The chemical problem at this site was to cover hydrophobic side chains on a helix-and-loop surface while accommodating the glutamates and lysines among them. The target was a response regulator from Bacteroidota, possibly a single domain of it, and the binder was a nanobody. All structures and outcomes here were computed, and none was tested experimentally.

Target: MKQILVVDDEKLVREGIQEALADEGYAVYTASNGNEAIKALQVFVPDVIITDIIMPEADGIEVLLHAKKLQPKPRIIAISGGGRISANDHLATARKLGADVILTKPFSIETLLEAIEKQ

Starting nanobody: QVQLVESGGGLVQAGGSLRLSCAASERTSRFNAMGWFRQAPGKEREFVAAIGIISGSTDYADSVKGRFTISRDNNKNTISLQMNSLKPEDTAVYYCAALSFFGSGRPLENYDHWGQGTQVTVSS

The predicted pose of the binder on its target:
């Protein structure tokens, strides 16, 4: 059973993804900010991290940088709200820093499942 | 196509209460979120409240927090907005909206289904 950590400061997005992926048979854990996510990563290594990179404290890039050091390295899916120039800059930074997939909100469950499983 | 129909609007005195309802033509379990937006004359449509359809998680605009309560009745494909302690500045057309995708519930551009709206008028 793949273990997935979902990091997003918006409760509706975080819990919506958690519920949908749990229905697909994944073990899903959540964090509402980067500090919570990094603490979780100290006690387990997920197979996949789904993290919003635009959060109030700019925590998503820090989560990505921490995740890259994990062994084995999890698949990293970076997401954002999209539409603003600053959002595009953060996504480009996430890709340069090694995010495996970039998704712009809003996105479908089908797009998310493809991002999780397609290598 | 899913159709959303609002009801429950009307005229109420300041300090009073109203309950809005929104009925969806299909099962609401196909949506990630549903919510309420409002538009006063001459102003932009603004976020009021949203509810996660499966999780039940809620989010509220600061201007209505503590006064408004959004809820869902899964058996009836409806969401409701209980509006208490109404103020004249709450006067607006209230729109029900639904979001089929994962995304923020606050930007109106993320919602892919909209109702026709119901008028709420709060007299002083």
């Amino acid at each position: 059973m793949k273990q997935i950590l979902v990091v997003d400061d918006e409760k509706l997005v975080r819990e919506g993804i958690q519920e949908a992926l749990a229905d697909e048979g994944y073990a899903v854990y959540t964090a509402s900010n980067g500090n919570e996510a990094i603490k979780a990563l100290q006690v387990f290594v997920p197979d996949v991290i789904i993290t919003d990179i635009i959060m109030p404290e700019a925590d998503g890039i820090e989560v990505l940088l921490h995740a890259k050091k994990l062994q084995p390295k999890p698949r990293i899916i970076a997401i954002s709200g999209g539409g603003r120039i600053s959002a595009n800059d953060h996504l480009a930074t996430a890709r340069k820093l090694g995010a495996d997939v970039i998704l712009t909100k809003p996105f479908s469950i089908e797009t998310l499942l493809e991002a999780i499983e397609k290598q | 196509q899913v159709q959303l129909v609002e009801s429950g609007g009307g005229l109420v005195q300041a300090g009073g209460s109203l309950r809005l309802s929104c009925a969806a033509s299909e099962r609401t379990s196909r949506f990630n979120a549903m919510g309420w937006f409002r538009q006063a004359p001459g102003k932009e449509r603004e976020f009021v409240a949203a509810i996660g359809i499966i999780s039940g998680s809620t989010d509220y605009a600061d201007s209505v927090k503590g006064r408004f309560t959004i809820s869902r009745d899964n058996n009836k494909n409806t969401i409701s907005l209980q509006m208490n302690s109404l103020k004249p500045e709450d006067t607006a057309v209230y729109y029900c909206a639904a979001l089929s995708f994962f995304g923020s519930g606050r930007p109106l551009e993320n919602y892919d289904h909209w109702g026709q709206g119901t008028q709420v008028t709060v007299s002083s």

Numbering runs sequentially along each chain. In the starting model, binder F101 and F102 in CDR3 lay against the target's P106–S108 loop, with F102 also reaching the adjacent helices. In CDR2, binder I54 and S57 met target E19 and E15, respectively.

## Variant 1: G103L

For the binder carrying G103L, predicted association was strongly disfavored relative to the starting design, the current lead. This CDR3 glycine had grazed target V13, K105 and P106, and leucine left no reliable pose. Space may have been tight, or the loop may have needed glycine's backbone freedom.

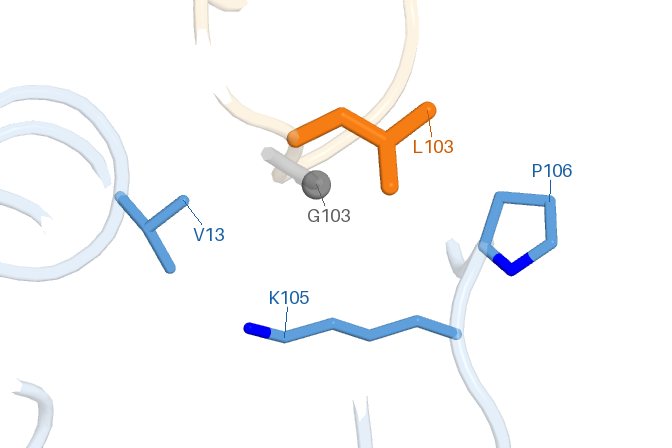
G103L near target V13, K105 and P106, with the old side chain gray, the new one orange and target residues blue. Only one of the repeated predictions is pictured each time, with dashes for its possible hydrogen bonds; the text counts only contacts that most of the models share.

## Variant 2: R106Y

In silico, R106Y lowered affinity sharply. Binder R106 in CDR3 had no consistent target contact, yet the tyrosine variant could not be placed confidently. The contacts did not explain this.

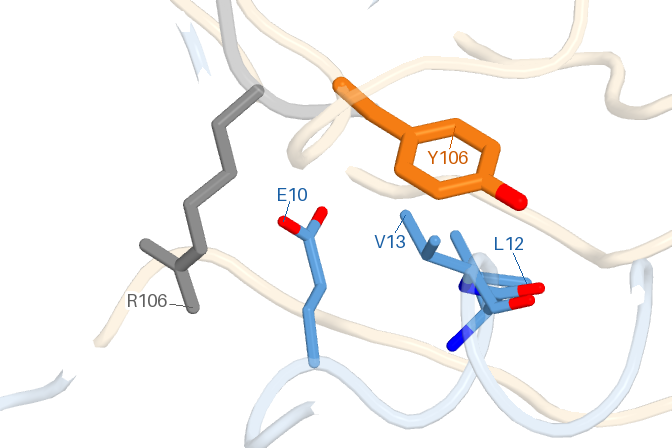
R106Y overlaid on the earlier pose, with target E10, L12 and V13.

## Variant 3: D59A

With D59A included, the binder was predicted to underperform the current lead. The CDR2 aspartate had only brushed target L12, but alanine left the pose uncertain. Perhaps the carboxylate helped organize the binder itself.

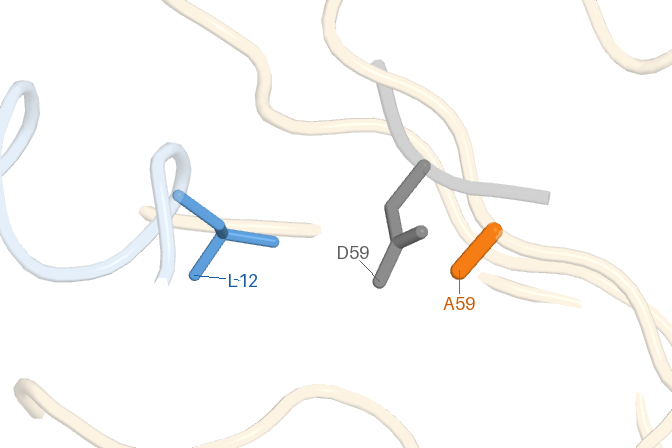
D59A beside target L12.

## Variant 4: F102D/N110T

For F102D/N110T, modelled association was much less favorable, with no dependable pose. Binder F102 had contacted target G16, I17, A20, F107, S108, I109 and L112, while binder N110, also in CDR3, rested on target P106. Burying a carboxylate in that greasy patch was probably costly, though neither edit was tested alone.

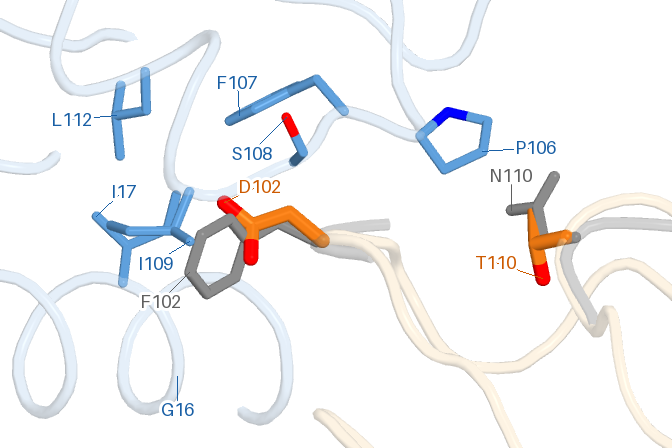
F102D/N110T overlaid on the earlier pose, with target G16, I17, P106–I109 and L112.

## Variant 5: S55D

In silico, S55D left affinity about unchanged. The CDR2 serine had skimmed target E15 and E19. Aspartate packed against E15, bringing like charges together, and binder S57 lost its hydrogen bond to that glutamate. Added contact may have offset those costs.

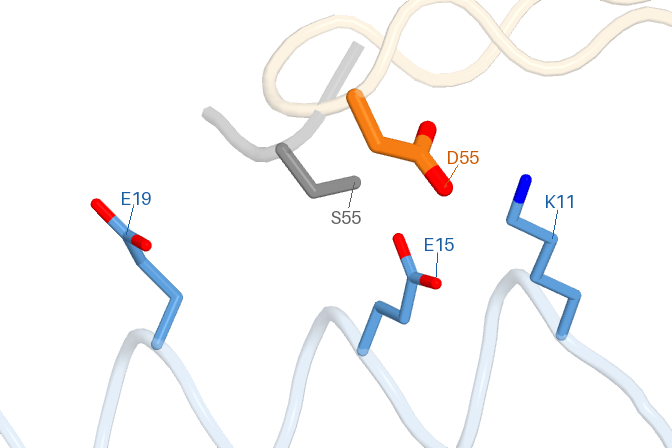
S55D with target K11, E15 and E19.

## Variant 6: F102L/N110L

With F102L/N110L, the binder was expected to fall far behind the current lead. No credible pose emerged. Leucine kept position 102 hydrophobic, but replaced the polar amide that had rested on target P106 at position 110. Either edit could have been responsible.

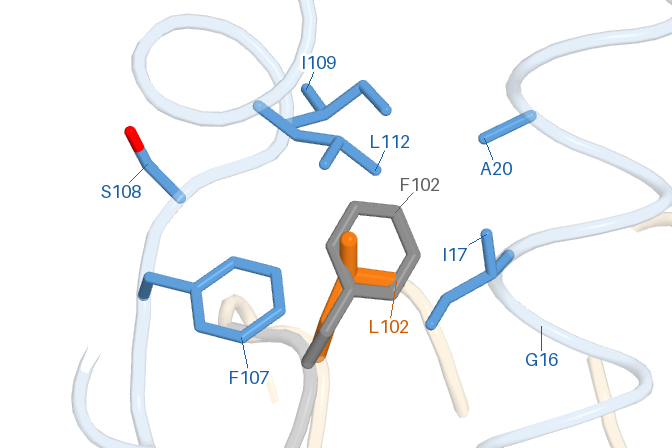
F102L with target G16, I17, A20, F107–I109 and L112.

## Variant 7: I54G/F102L

For I54G/F102L, predicted association was favored, and this became the current lead. Glycine gave up most of binder I54's packing on target E19. Binder L102 covered less than phenylalanine, but retained target G16, I17, F107 and I109, plus the backbone-to-backbone hydrogen bond with F107.

Removing a hydrophobe from beside a carboxylate may have helped, although the credit could not be divided. Leucine's success here also cast suspicion on N110L in variant 6.

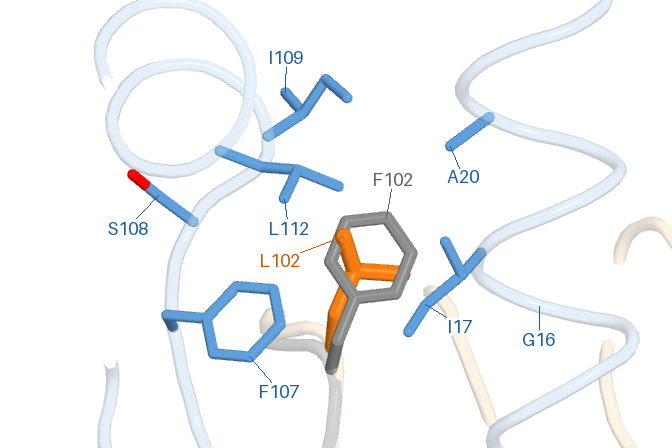
F102L with target G16, I17, A20, F107–I109 and L112.

## Variant 8: I51Y/F101H

In silico, I51Y/F101H weakened binding greatly. Binder position 51 in CDR2 still just grazed target L12, and histidine kept phenylalanine's contacts with target P106, F107 and S108. The contacts offered no explanation, though the bulky tyrosine might have strained CDR2.

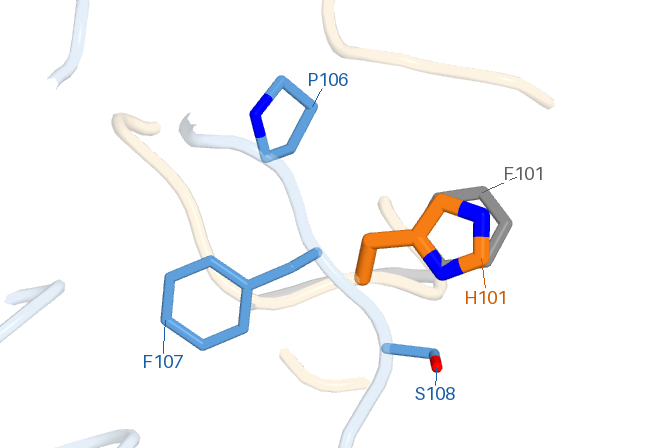
F101H against target P106, F107 and S108.

## Variant 9: A33P/S104D

With A33P/S104D, the binder was predicted to trail the current lead badly, and its pose was unresolved. Binder A33 in CDR1 had packed on target L12, and binder S104 in CDR3 had hydrogen-bonded to target E10. Aspartate could have repelled E10, while proline could have distorted the backbone.

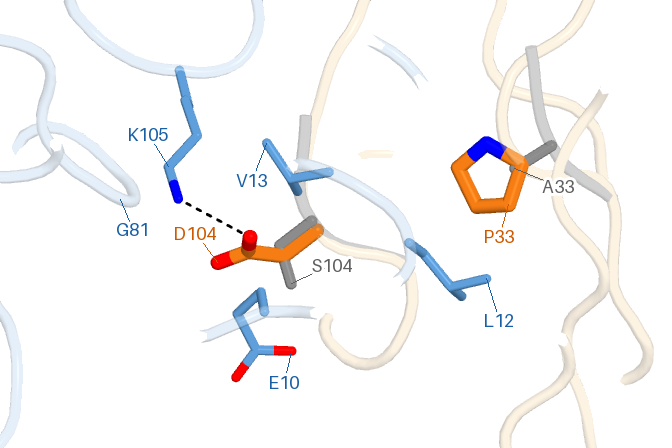
A33P/S104D with target E10, L12, V13, G81 and K105.

## Variant 10: L99G/L102F

For L99G/L102F, computed association was heavily disfavored. The restored phenylalanine regained target A20 and S108, and binder S57 picked up target L12. However, binder F101 lost target F107 and S108, and binder S104 lost its bond to target E10. Position 99 had no steady target contact either way, so its leucine may have braced CDR3.

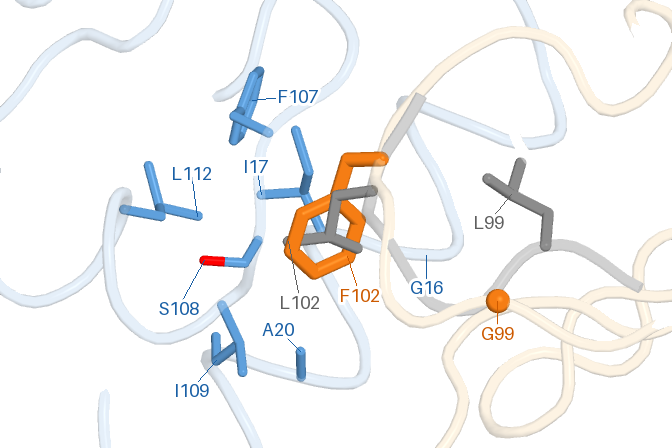
L99G/L102F with target G16, I17, A20, F107–I109 and L112.

## Variant 11: F101E

In silico, F101E raised affinity, and it was carried forward. Glutamate kept phenylalanine's packing on target P106 and F107 but dropped S108. Its methylenes could plausibly lie along the loop with the charge left solvated, although no new contact accounted for the gain.

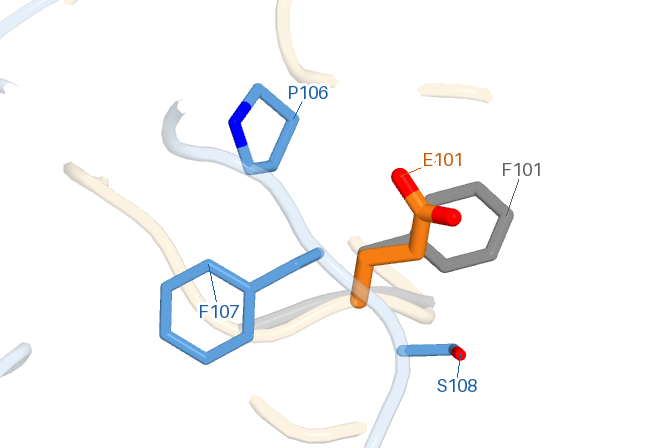
F101E against target P106, F107 and S108.

## Variant 12: G52L/G105A

With G52L/G105A, the binder was predicted to outbind the current lead, and both edits were kept. In CDR2, glycine had hardly reached target L12, whereas leucine packed on L12, E15 and G16. Binder D59 also settled against target L12. In CDR3, position 105 traded a backbone hydrogen bond to target E10 for a glancing contact with L12.

Binder A33, S55 and S57 lost packing on target L12, E15 and K11, respectively. Better coverage of the helix by binder L52 plausibly outweighed the losses, but that edit was not isolated.

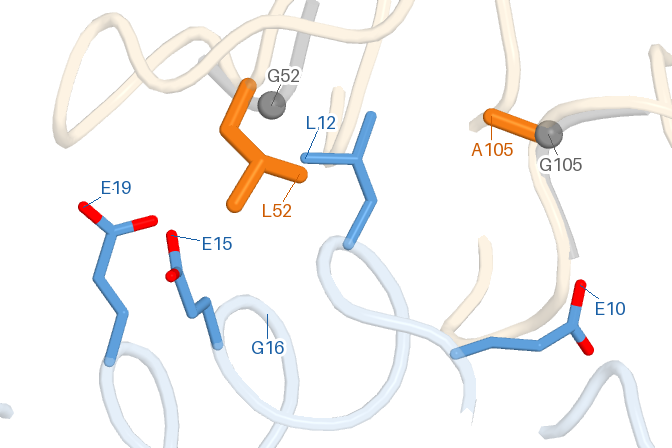
G52L/G105A with target E10, L12, E15, G16 and E19.

## Variant 13: S55D/E101D

For S55D/E101D, predicted association was far poorer, with no trustworthy pose. Binder S55 now had a backbone hydrogen bond to target E19, so an acid there may have been less tolerable than in variant 5. The shorter aspartate at 101 may also have pulled its charge too close to the target's P106–S108 loop.

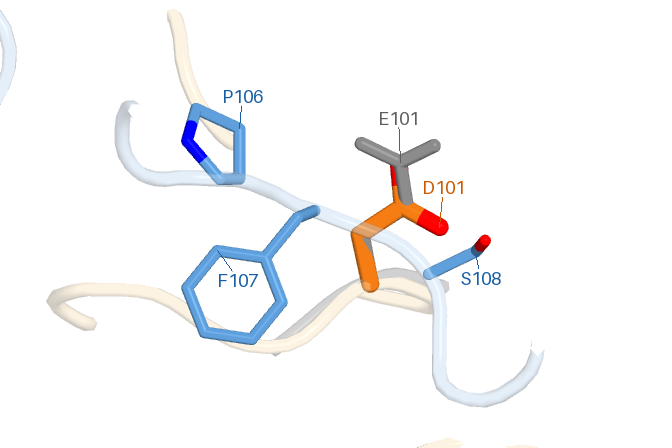
E101D with target P106, F107 and S108.

## Variant 14: E101M

In silico, E101M made little difference to affinity, and glutamate stayed. Both side chains packed on target P106, F107 and S108 in this background. That suggested a long, flexible side chain mattered more than charge.

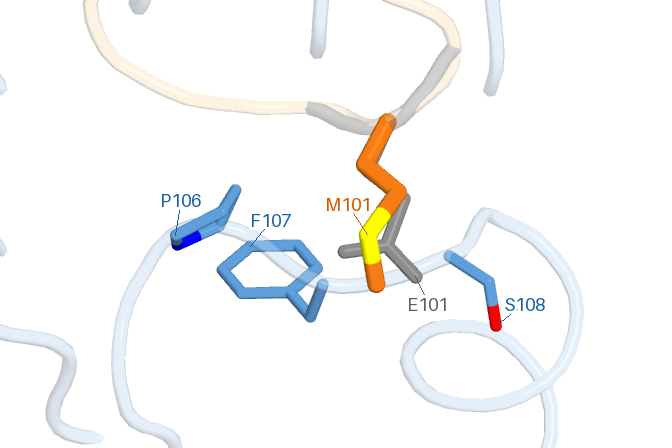
E101M against target P106, F107 and S108.

## Variant 15: L102K/A105D

With L102K/A105D, the binder was expected to fall well short of the current lead. Lysine kept target I17 and F107, including the backbone bond, but lost A20 and I109. Aspartate pressed on target L12, which alanine had only brushed. Both edits put charge against hydrophobic surface, probably at a desolvation cost.

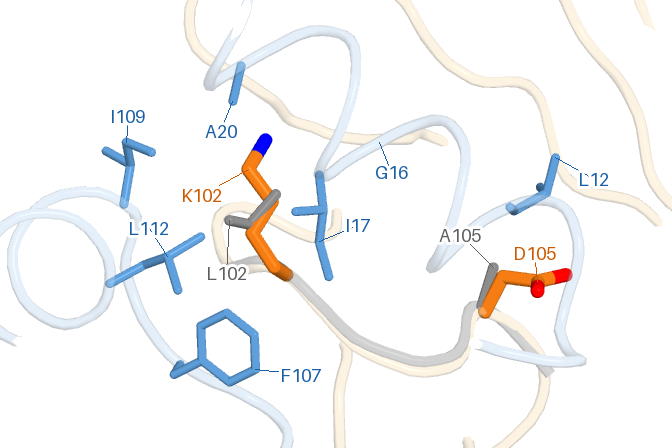
L102K/A105D with target L12, G16, I17, A20, F107, I109 and L112.

## Variant 16: S55L/S57T

For S55L/S57T, modelled association was disfavored despite extra contact. Leucine packed on target E15 and E19 but lost the backbone bond to E19. Threonine kept the hydrogen bond to target E15 and added packing on K11, L12 and E15. Covering carboxylates with hydrocarbon may have been a poor trade.

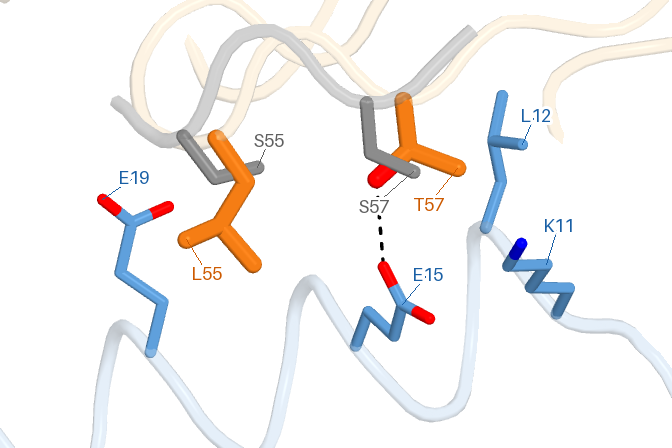
S55L/S57T with target K11, L12, E15 and E19.

## Variant 17: D59Y

In silico, D59Y cut affinity severely. Binder D59 had packed on target L12, and tyrosine gave no convincing pose. Since the smaller alanine had also lost ground, aspartate's shape or polarity seemed more important than simple bulk.

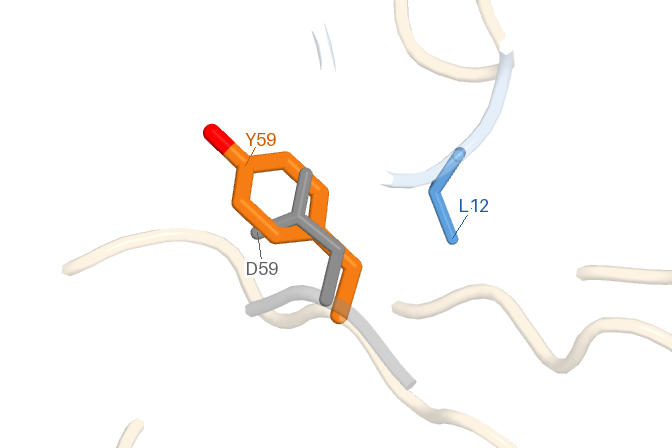
D59Y beside target L12.

## What the predictions favored

The best design was variant 12, carrying G52L/I54G/F101E/F102L/G105A. It had a confidently modelled interface and was predicted to bind far better than the start.

Final nanobody: QVQLVESGGGLVQAGGSLRLSCAASERTSRFNAMGWFRQAPGKEREFVAAILIGSGSTDYADSVKGRFTISRDNNKNTISLQMNSLKPEDTAVYYCAALSELGSARPLENYDHWGQGTQVTVSS

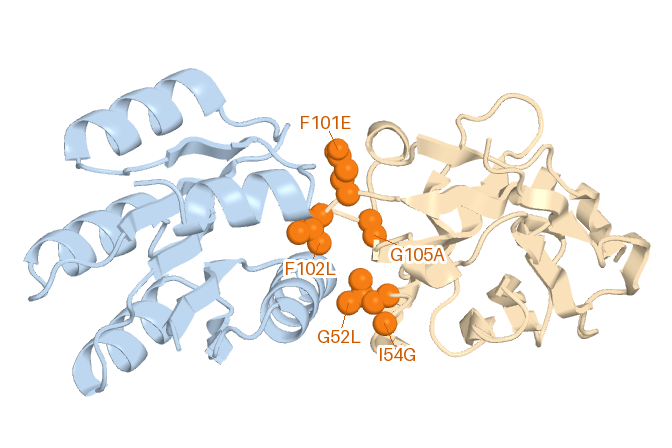
The final complex, with the target pale blue, the binder pale orange and side chains differing from the start as orange spheres.

The predictions favored two hydrophobic anchors: binder L102 against target I17, A20, F107 and I109, with its backbone bonded to F107, and binder L52 against target L12, E15 and G16. A flexible glutamate or methionine at binder 101 suited the target's P106–S108 loop. Small polar residues suited the acidic surroundings, with binder S104, S57 and the S55 backbone bonding to target E10, E15 and E19, respectively.

The models also favored keeping binder D59 on target L12 and binder N110 on target P106, along with binder G103, R106 and probably L99. They argued against bulk at binder 103 and, more tentatively because the evidence came from paired edits, against charge at 102, acids at 104 or 105, and large hydrophobes over the target's glutamates.